Engineer: The target is the CipC-like antibiotic response protein from leotiomyceta, or possibly one domain of it: MFGWDDAQQSHQEVYGQGGYDNQAKFSHELIGGAAAFEGMKLFEDRQRSEGKPVSHQFAKELLAGFVGGEVDKLAETKGMDAWDAEQAKRKGKQQAENMYDQHYDGMDQYNPNQRDQPNFNY

The starting minibinder is: SEKEERYAALLEKSKERLSSKFAEIEARKEDKDTLRILYDVFLEVAESHIKFYKKNGVSDEKIEKVQDEFYKKYEELIKKL

Predicted structure:
């Protein structure tokens, strides 16, 4: 249910014009969703450049690495307390996993040669 | 400046997190292609953080020091594959 549309809206609010520098306080849900969208984009750019199929489990581990790194950056620079930062990380990783499952439904593994990347343009 | 010093401290914290992740990956019993992909992913995460802190005013000297440390560590890890 929480998936691509929610992540896109969060990403626009956090990374859009004026958003990042304008607001001192973001919820962990907003940060998590924005990081899920950006993390998915970074994951797709990296793994499609690689071109190599990998298991769903490994793909999700790589995706979580990008999302977690994005949350760390956002949470620390926005001064979130440790609890909010951890919730943002959990939320972002779960949301990115949902987005991955939605896009790669029906495949036995992540295979960039058998399905086009998601649309990140908005 | 005080803002530069705050962001430089955040960059150092980010460096510690990413160095821990490299150590974690090195300890795994994975095949060489899997390890290479993991090292590449987290180097890219590190580069994203470095670029962000540079844009936010961390001095070129501190940025270059952190970059050099990451690339040296990455090259050591790749060489062992």

Analyst: Every structure and binding effect we discuss is computed, not measured.

Engineer: The first step swaps Leu10Met and Arg28Thr in the binder. Leu10 rests against target Glu76 and Thr77, and Arg28, in a loop, forms a salt bridge with target Glu61. Is predicted binding lower or higher?

Analyst: Much lower, with no reliable bound structure. Threonine cannot replace arginine's charge, which may matter, but the swaps aren't separated.

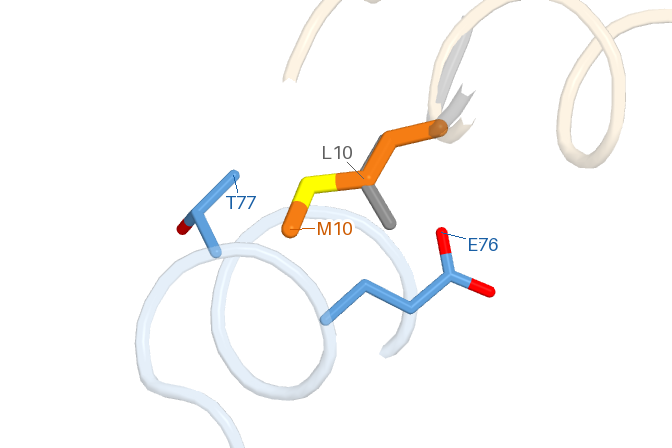
Leu10Met near target Glu76 and Thr77, overlaid on the earlier pose, with the old side chain gray, the new one orange and target residues blue. Throughout, dashed lines are the polar contacts of just the one model drawn; the description keeps to bonds found in a majority of the models.

Engineer: Next come Val41Leu and His49Tyr, in the binder's second helix. Val41 touches target Leu62 and Phe66; His49 hydrogen-bonds to the backbone of target Gly69 and lies against Lys73. Should I expect a boost?

Analyst: No, expect a steep decline. The binder finds no dependable placement. Both replacements are larger, so crowding is plausible.

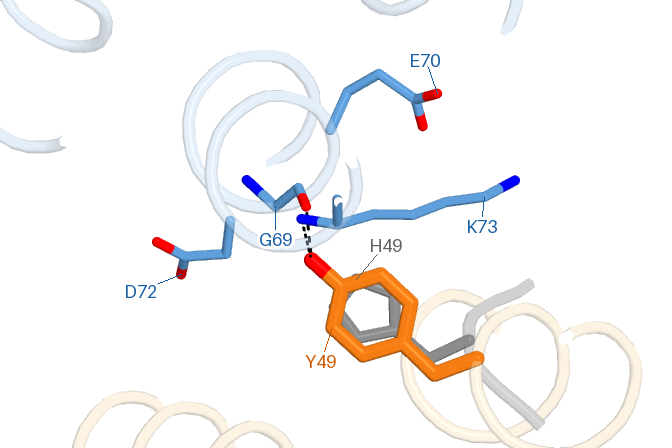
His49Tyr with target Gly69, Glu70, Asp72 and Lys73.

Engineer: State how Arg28Tyr alone, at the bridge to target Glu61, alters the interaction.

Analyst: The predicted interaction is greatly diminished, and the pose becomes uncertain. Neither neutral replacement holds up here, suggesting that the positive charge helps anchor the loop.

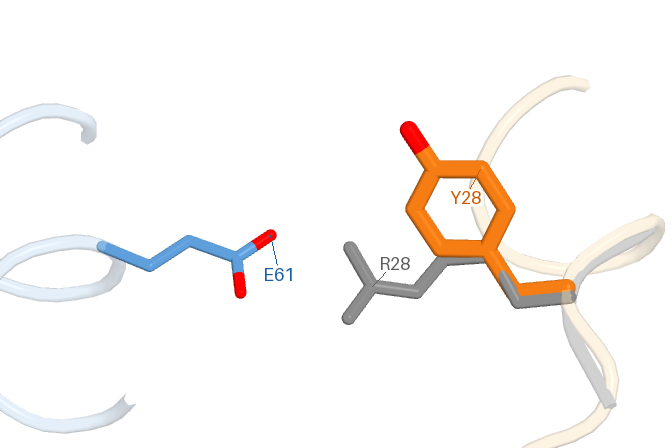
Arg28Tyr near target Glu61, overlaid on the earlier pose.

Engineer: Characterise Leu10Arg, Ile37Phe and His49Gln together. Leu10 meets target Glu76 and Thr77, Ile37 meets target Phe58 and Leu62, and His49 bonds to target Gly69.

Analyst: Very unfavourable: modelled binding suffers badly, and no convincing complex emerges. Three contact positions change at once, so I can't single one out.

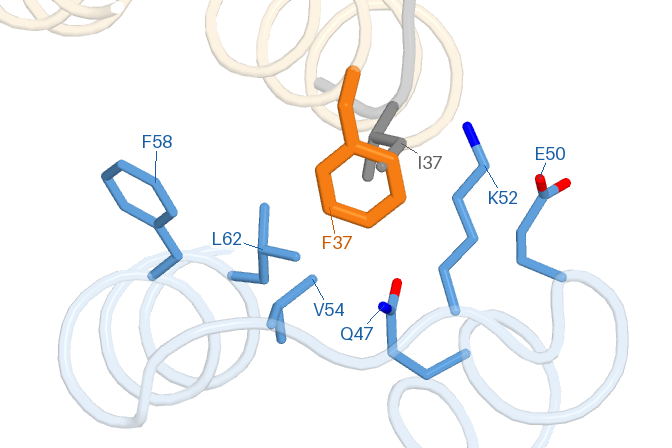
Ile37Phe among target Glu50, Phe58 and Leu62.

Engineer: Take Arg17Lys with Ile37Glu. Arg17 bridges to target Asp72 and Glu76, while Ile37 sits on target Phe58 and Leu62. Does predicted binding go down or up?

Analyst: Down. Lys17 keeps Glu76 but loses Asp72, perhaps because lysine lacks arginine's broad charged tip. Glu37 pairs with target Arg46 and Lys52, but leaves Leu62 and puts a negative charge near Glu50. Either swap could be responsible.

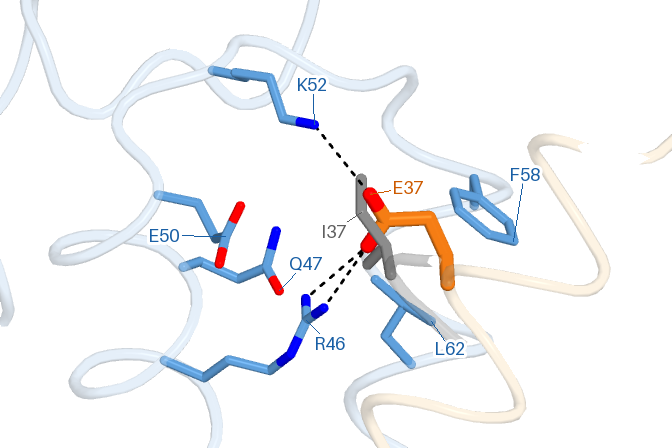
Ile37Glu with target Arg46, Glu50, Lys52 and Phe58.

Engineer: Should I expect Leu35Lys and Phe52Tyr to boost binding? Leu35 has no lasting target contact, and Phe52 lies against target Lys73 and Thr77.

Analyst: Yes, a boost is predicted, and this becomes the current lead. Lys35 still makes no lasting contact, and Tyr52 keeps the same partners. Elsewhere, binder Ser48 gains a hydrogen bond to target Lys73. Tyrosine's hydroxyl may suit these polar surroundings, but this step can't divide the credit.

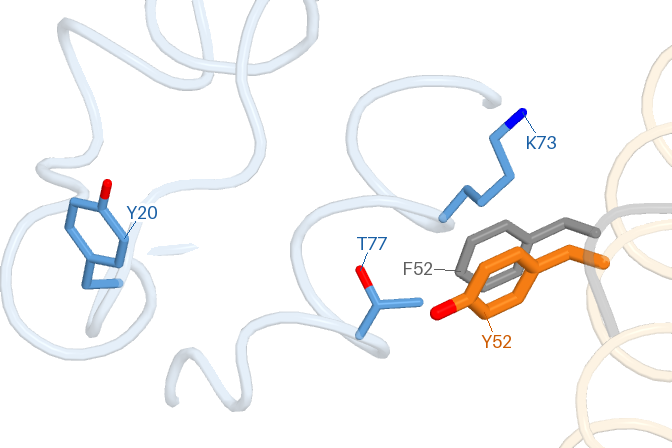
Phe52Tyr with target Tyr20, Lys73 and Thr77.

Engineer: In that lead, Val41 touches target Phe66, and Phe42 covers target Gly65. How do Val41His and Phe42Asn alter the interaction?

Analyst: It is sharply diminished in the prediction. His41 reaches target Leu62, Gly65 and Phe66, while Asn42 loses steady contact. Histidine may be too polar for that patch, and asparagine too small to cover the glycine.

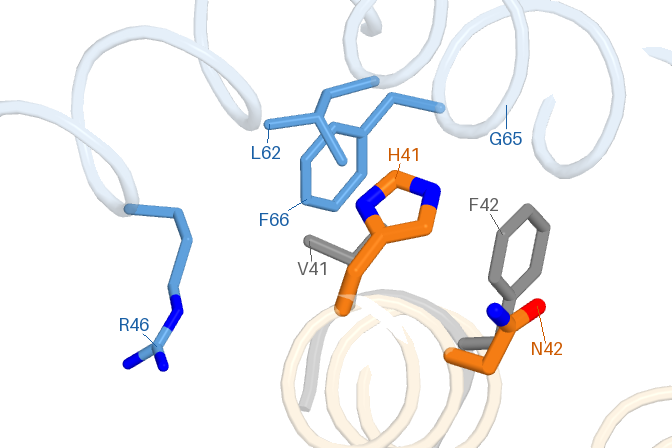
Val41His and Phe42Asn with target Arg46, Leu62, Gly65 and Phe66.

Engineer: Characterise Ile37Gln. The isoleucine now touches target Glu50, Phe58 and Leu62.

Analyst: Favourable: predicted binding improves, and the swap joins the current lead. Gln37 gives up Leu62 but keeps Glu50 and Phe58, and hydrogen-bonds to target Arg46. This position borders both charged and hydrophobic surface. A neutral amide probably suits it, bonding to the arginine without repelling Glu50 as glutamate could.

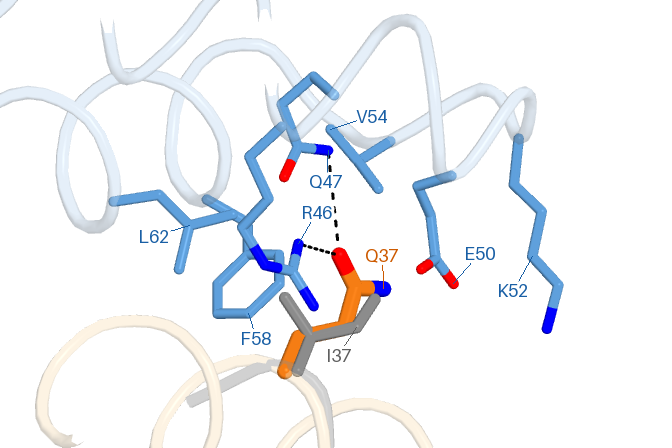
Ile37Gln with target Arg46, Gln47, Glu50 and Phe58.

Engineer: Now Leu10Val, Arg17Gly and Val45Phe. Leu10 touches target Glu76, Arg17 bridges to target Asp72 and Glu76, and Val45 sits on target Phe66 and Gly69. Is computed binding lower or higher?

Analyst: Far lower, without a trustworthy pose. Glycine removes the bridging side chain and may loosen the first helix, while phenylalanine may not fit where valine does.

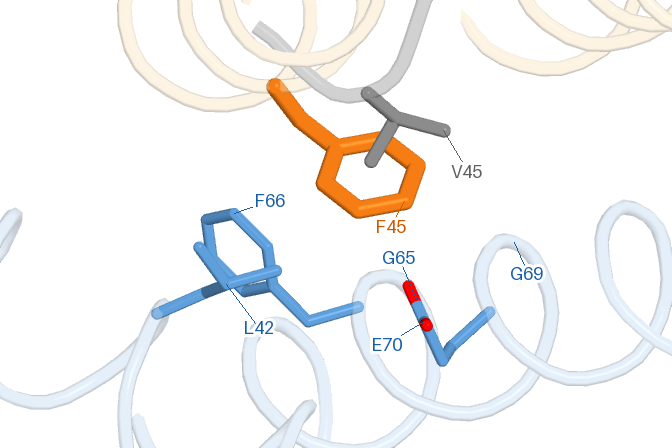
Val45Phe with target Gly65, Phe66 and Gly69.

Engineer: Should I expect a boost from Tyr52Phe, which reverses an earlier swap beside target Lys73 and Thr77?

Analyst: No, expect a decline. Phenylalanine touches the same residues, so the contacts don't explain it. But this step isolates the hydroxyl, and the predictions prefer having it. Tyr52 stays.

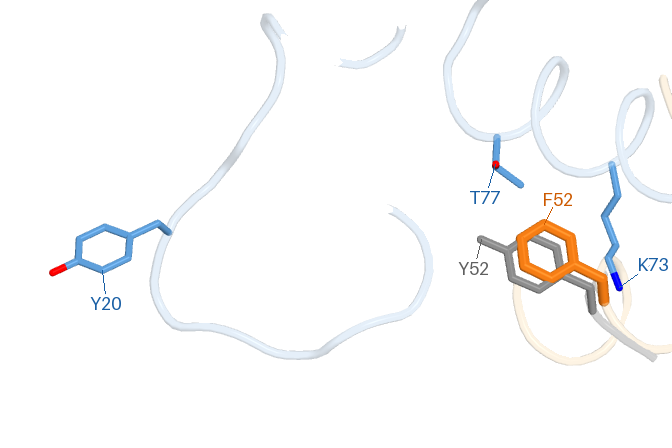
Tyr52Phe with target Tyr20, Lys73 and Thr77.

Engineer: State the effect of Arg17Phe with Gln37Ile. Arg17 pairs with target Asp72 and Glu76, and Gln37 bonds to target Arg46.

Analyst: The modelled interaction is greatly diminished. Phe17 only grazes Asp72, and Ile37 regains Leu62 but loses Arg46. Isoleucine is already the less favoured choice there, and losing the salt bridges probably adds to the cost.

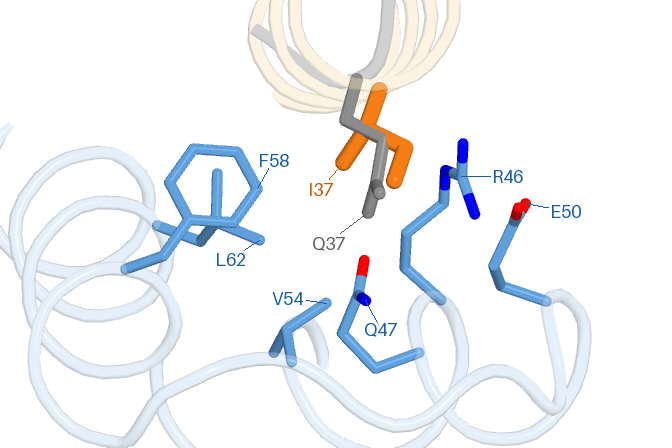
Gln37Ile with target Arg46, Glu50, Phe58 and Leu62.

Engineer: Characterise Arg6Glu with Asp40Trp. Arg6 hydrogen-bonds to the backbone of target Glu76, and Asp40 forms a salt bridge with target Arg46.

Analyst: Strongly unfavourable in the prediction. Glu6 has no steady contact, and Trp40 simply leans on Arg46. Glutamate cannot donate the hydrogen bond, and tryptophan cannot balance the charge, so both losses may count.

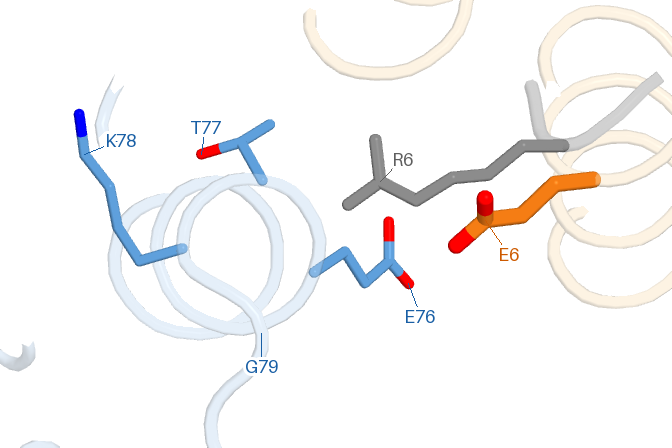
Arg6Glu with target Glu76, Thr77, Lys78 and Gly79.

Engineer: Consider Thr34Met, Arg36Lys and His49Leu. Thr34 touches target Phe58, Arg36 bridges to target Glu50, and His49 bonds to target Gly69's backbone. Lower or higher?

Analyst: Predicted binding is much lower, and the binder has no well-defined position. Leucine's side chain cannot make histidine's hydrogen bond, a possible cause, though the other swaps may contribute.

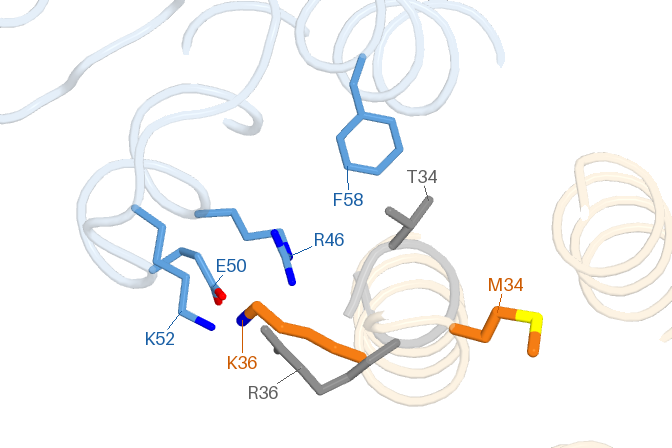
Arg36Lys and Thr34Met near target Arg46, Glu50, Lys52 and Phe58, overlaid on the earlier pose.

Engineer: Would Lys13Glu, Gln37Phe and Asp40Lys boost binding? Lys13 pairs with target Glu76, while Gln37 and Asp40 both engage target Arg46.

Analyst: No, expect a severe decline, with no credible bound arrangement. Both charge reversals would turn attraction into repulsion, and phenylalanine lacks the amide that bonds to Arg46.

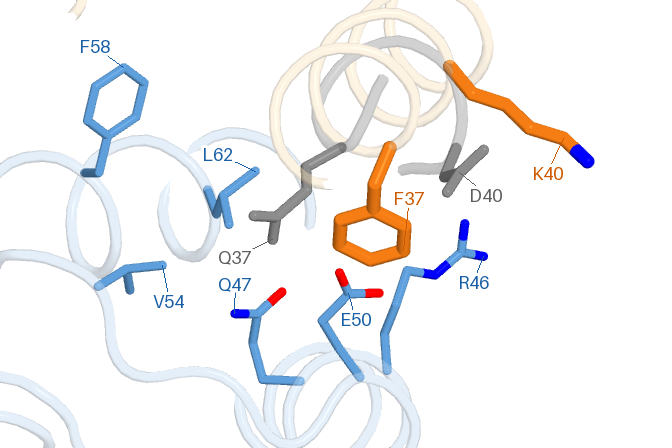
Gln37Phe and Asp40Lys with target Arg46, Glu50 and Phe58.

Engineer: How do Ser14Glu, Phe42Tyr and Ser48Asn alter the interaction? Ser14 has no regular partner, Phe42 covers target Gly65, and Ser48 hydrogen-bonds to target Lys73.

Analyst: The predicted interaction is enhanced, and all three enter the current lead. Tyr42 still covers Gly65, Asn48 just brushes target Leu42, and Glu14 sits near the like-charged target Glu76. Binder Arg17 does settle against target Asp72, but the contacts don't clearly explain the gain or credit any one swap.

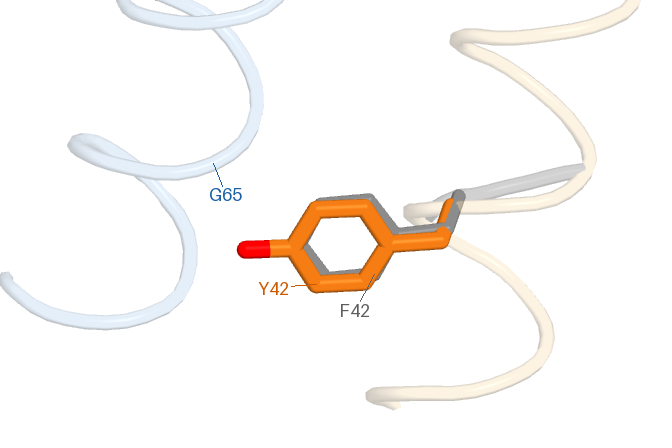
Phe42Tyr with target Gly65.

Engineer: Characterise Val41Lys. The valine now nestles among target Arg46, Leu62 and Phe66.

Analyst: Very unfavourable: computed binding drops and the pose is unresolved. Lysine would put a positive charge on a hydrophobic patch beside an arginine. Leucine and histidine also fare badly here, albeit alongside other swaps, so the site seems to want something small and nonpolar.

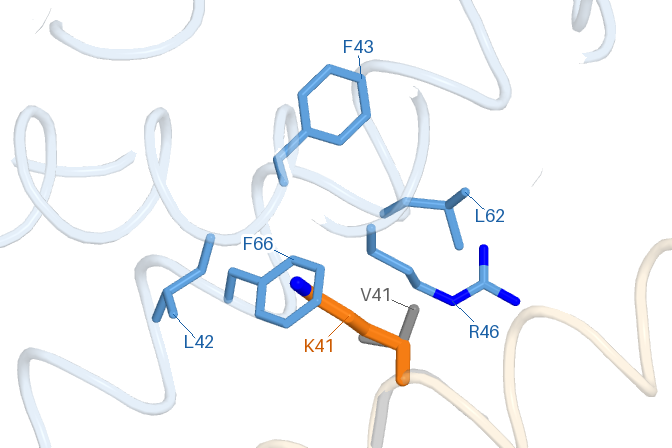
Val41Lys near target Arg46, Leu62 and Phe66, overlaid on the earlier pose.

Engineer: Is predicted binding lower or higher after Leu10Ala, Asp33Gln and Val45Ala? Leu10 touches target Glu76, Asp33 bridges to target Lys52 near Glu50, and Val45 touches target Phe66 and Gly69.

Analyst: Lower. Ala10 keeps Glu76, but Gln33 hardly reaches Lys52, and Ala45 holds only Phe66. The lost bridge and thinner packing probably outweigh a new salt bridge from binder Glu44 to target Arg46.

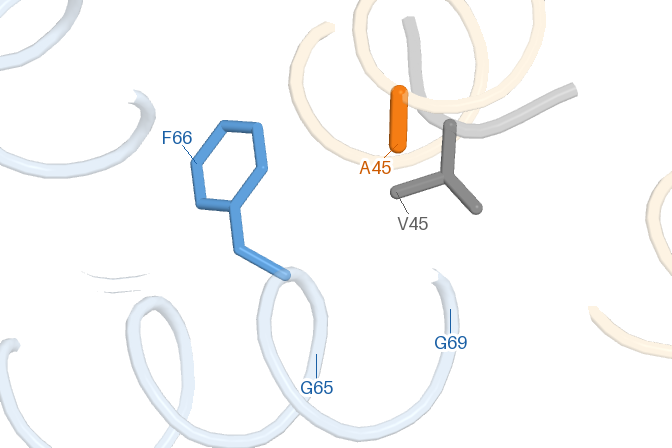
Val45Ala with target Gly65, Phe66 and Gly69.

Engineer: Should I expect Arg17Phe, His49Arg and Tyr52Glu to help? Arg17 pairs with target Asp72 and Glu76, His49 bonds to target Gly69, and Tyr52 rests on target Lys73 and Thr77.

Analyst: No, expect a large decline, and the binder shifts on the target. Phe17 loses steady contact, Arg49 only skims Asp72 and Lys73, and Glu52 keeps just Lys73. Removing several neighbouring anchors together probably lets it slide.

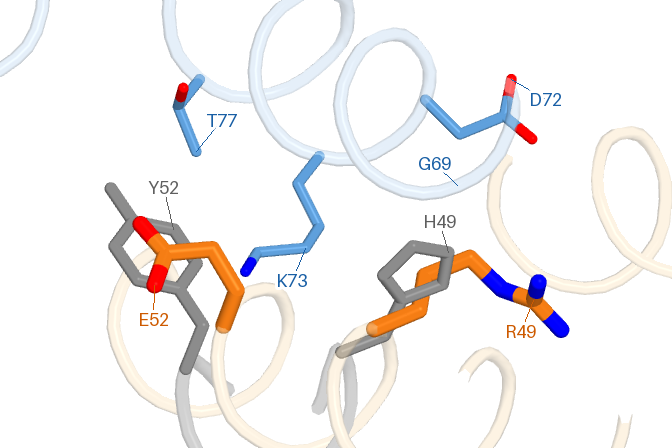
His49Arg and Tyr52Glu with target Gly69, Asp72, Lys73 and Thr77.

Engineer: Which design comes out best overall?

Analyst: The one carrying Ser14Glu, Leu35Lys, Ile37Gln, Phe42Tyr, Ser48Asn and Phe52Tyr. It is predicted to bind far better than the start, with a confidently modelled interface.

Its sequence is: SEKEERYAALLEKEKERLSSKFAEIEARKEDKDTKRQLYDVYLEVAENHIKYYKKNGVSDEKIEKVQDEFYKKYEELIKKL

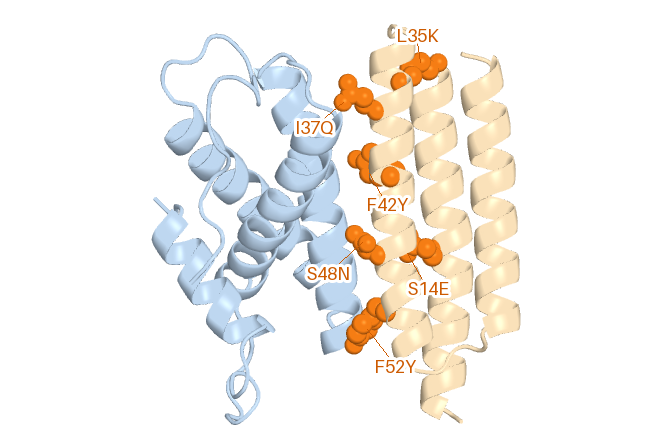
The final complex, with the target pale blue, the binder pale orange and side chains that differ from the start as orange spheres.

Engineer: What does this target want from a binder?

Analyst: The predictions favour a helix with a snug nonpolar centre. Binder Leu38, Val41 and Val45 cover the target surface around Phe58, Leu62 and Phe66. An aromatic ring at binder position 42 lies over target Gly65, and His49 bonds to the backbone of target Gly69.

Around that centre, they favour matched charges: binder Arg17 with target Asp72 and Glu76, binder Arg28 with target Glu61, and binder Asp40 with target Arg46. Where polar and nonpolar surfaces meet, they prefer side chains of mixed character: binder Gln37, bonding to target Arg46 and Gln47, and binder Tyr52 against target Lys73 and Thr77.

They disfavour removing or reversing those charges, adding bulk or charge at binder position 41, resizing Val45 and replacing His49. Single swaps support the choices at binder positions 28, 37, 41 and 52; the rest comes from modelled contacts and combined swaps, and is less certain.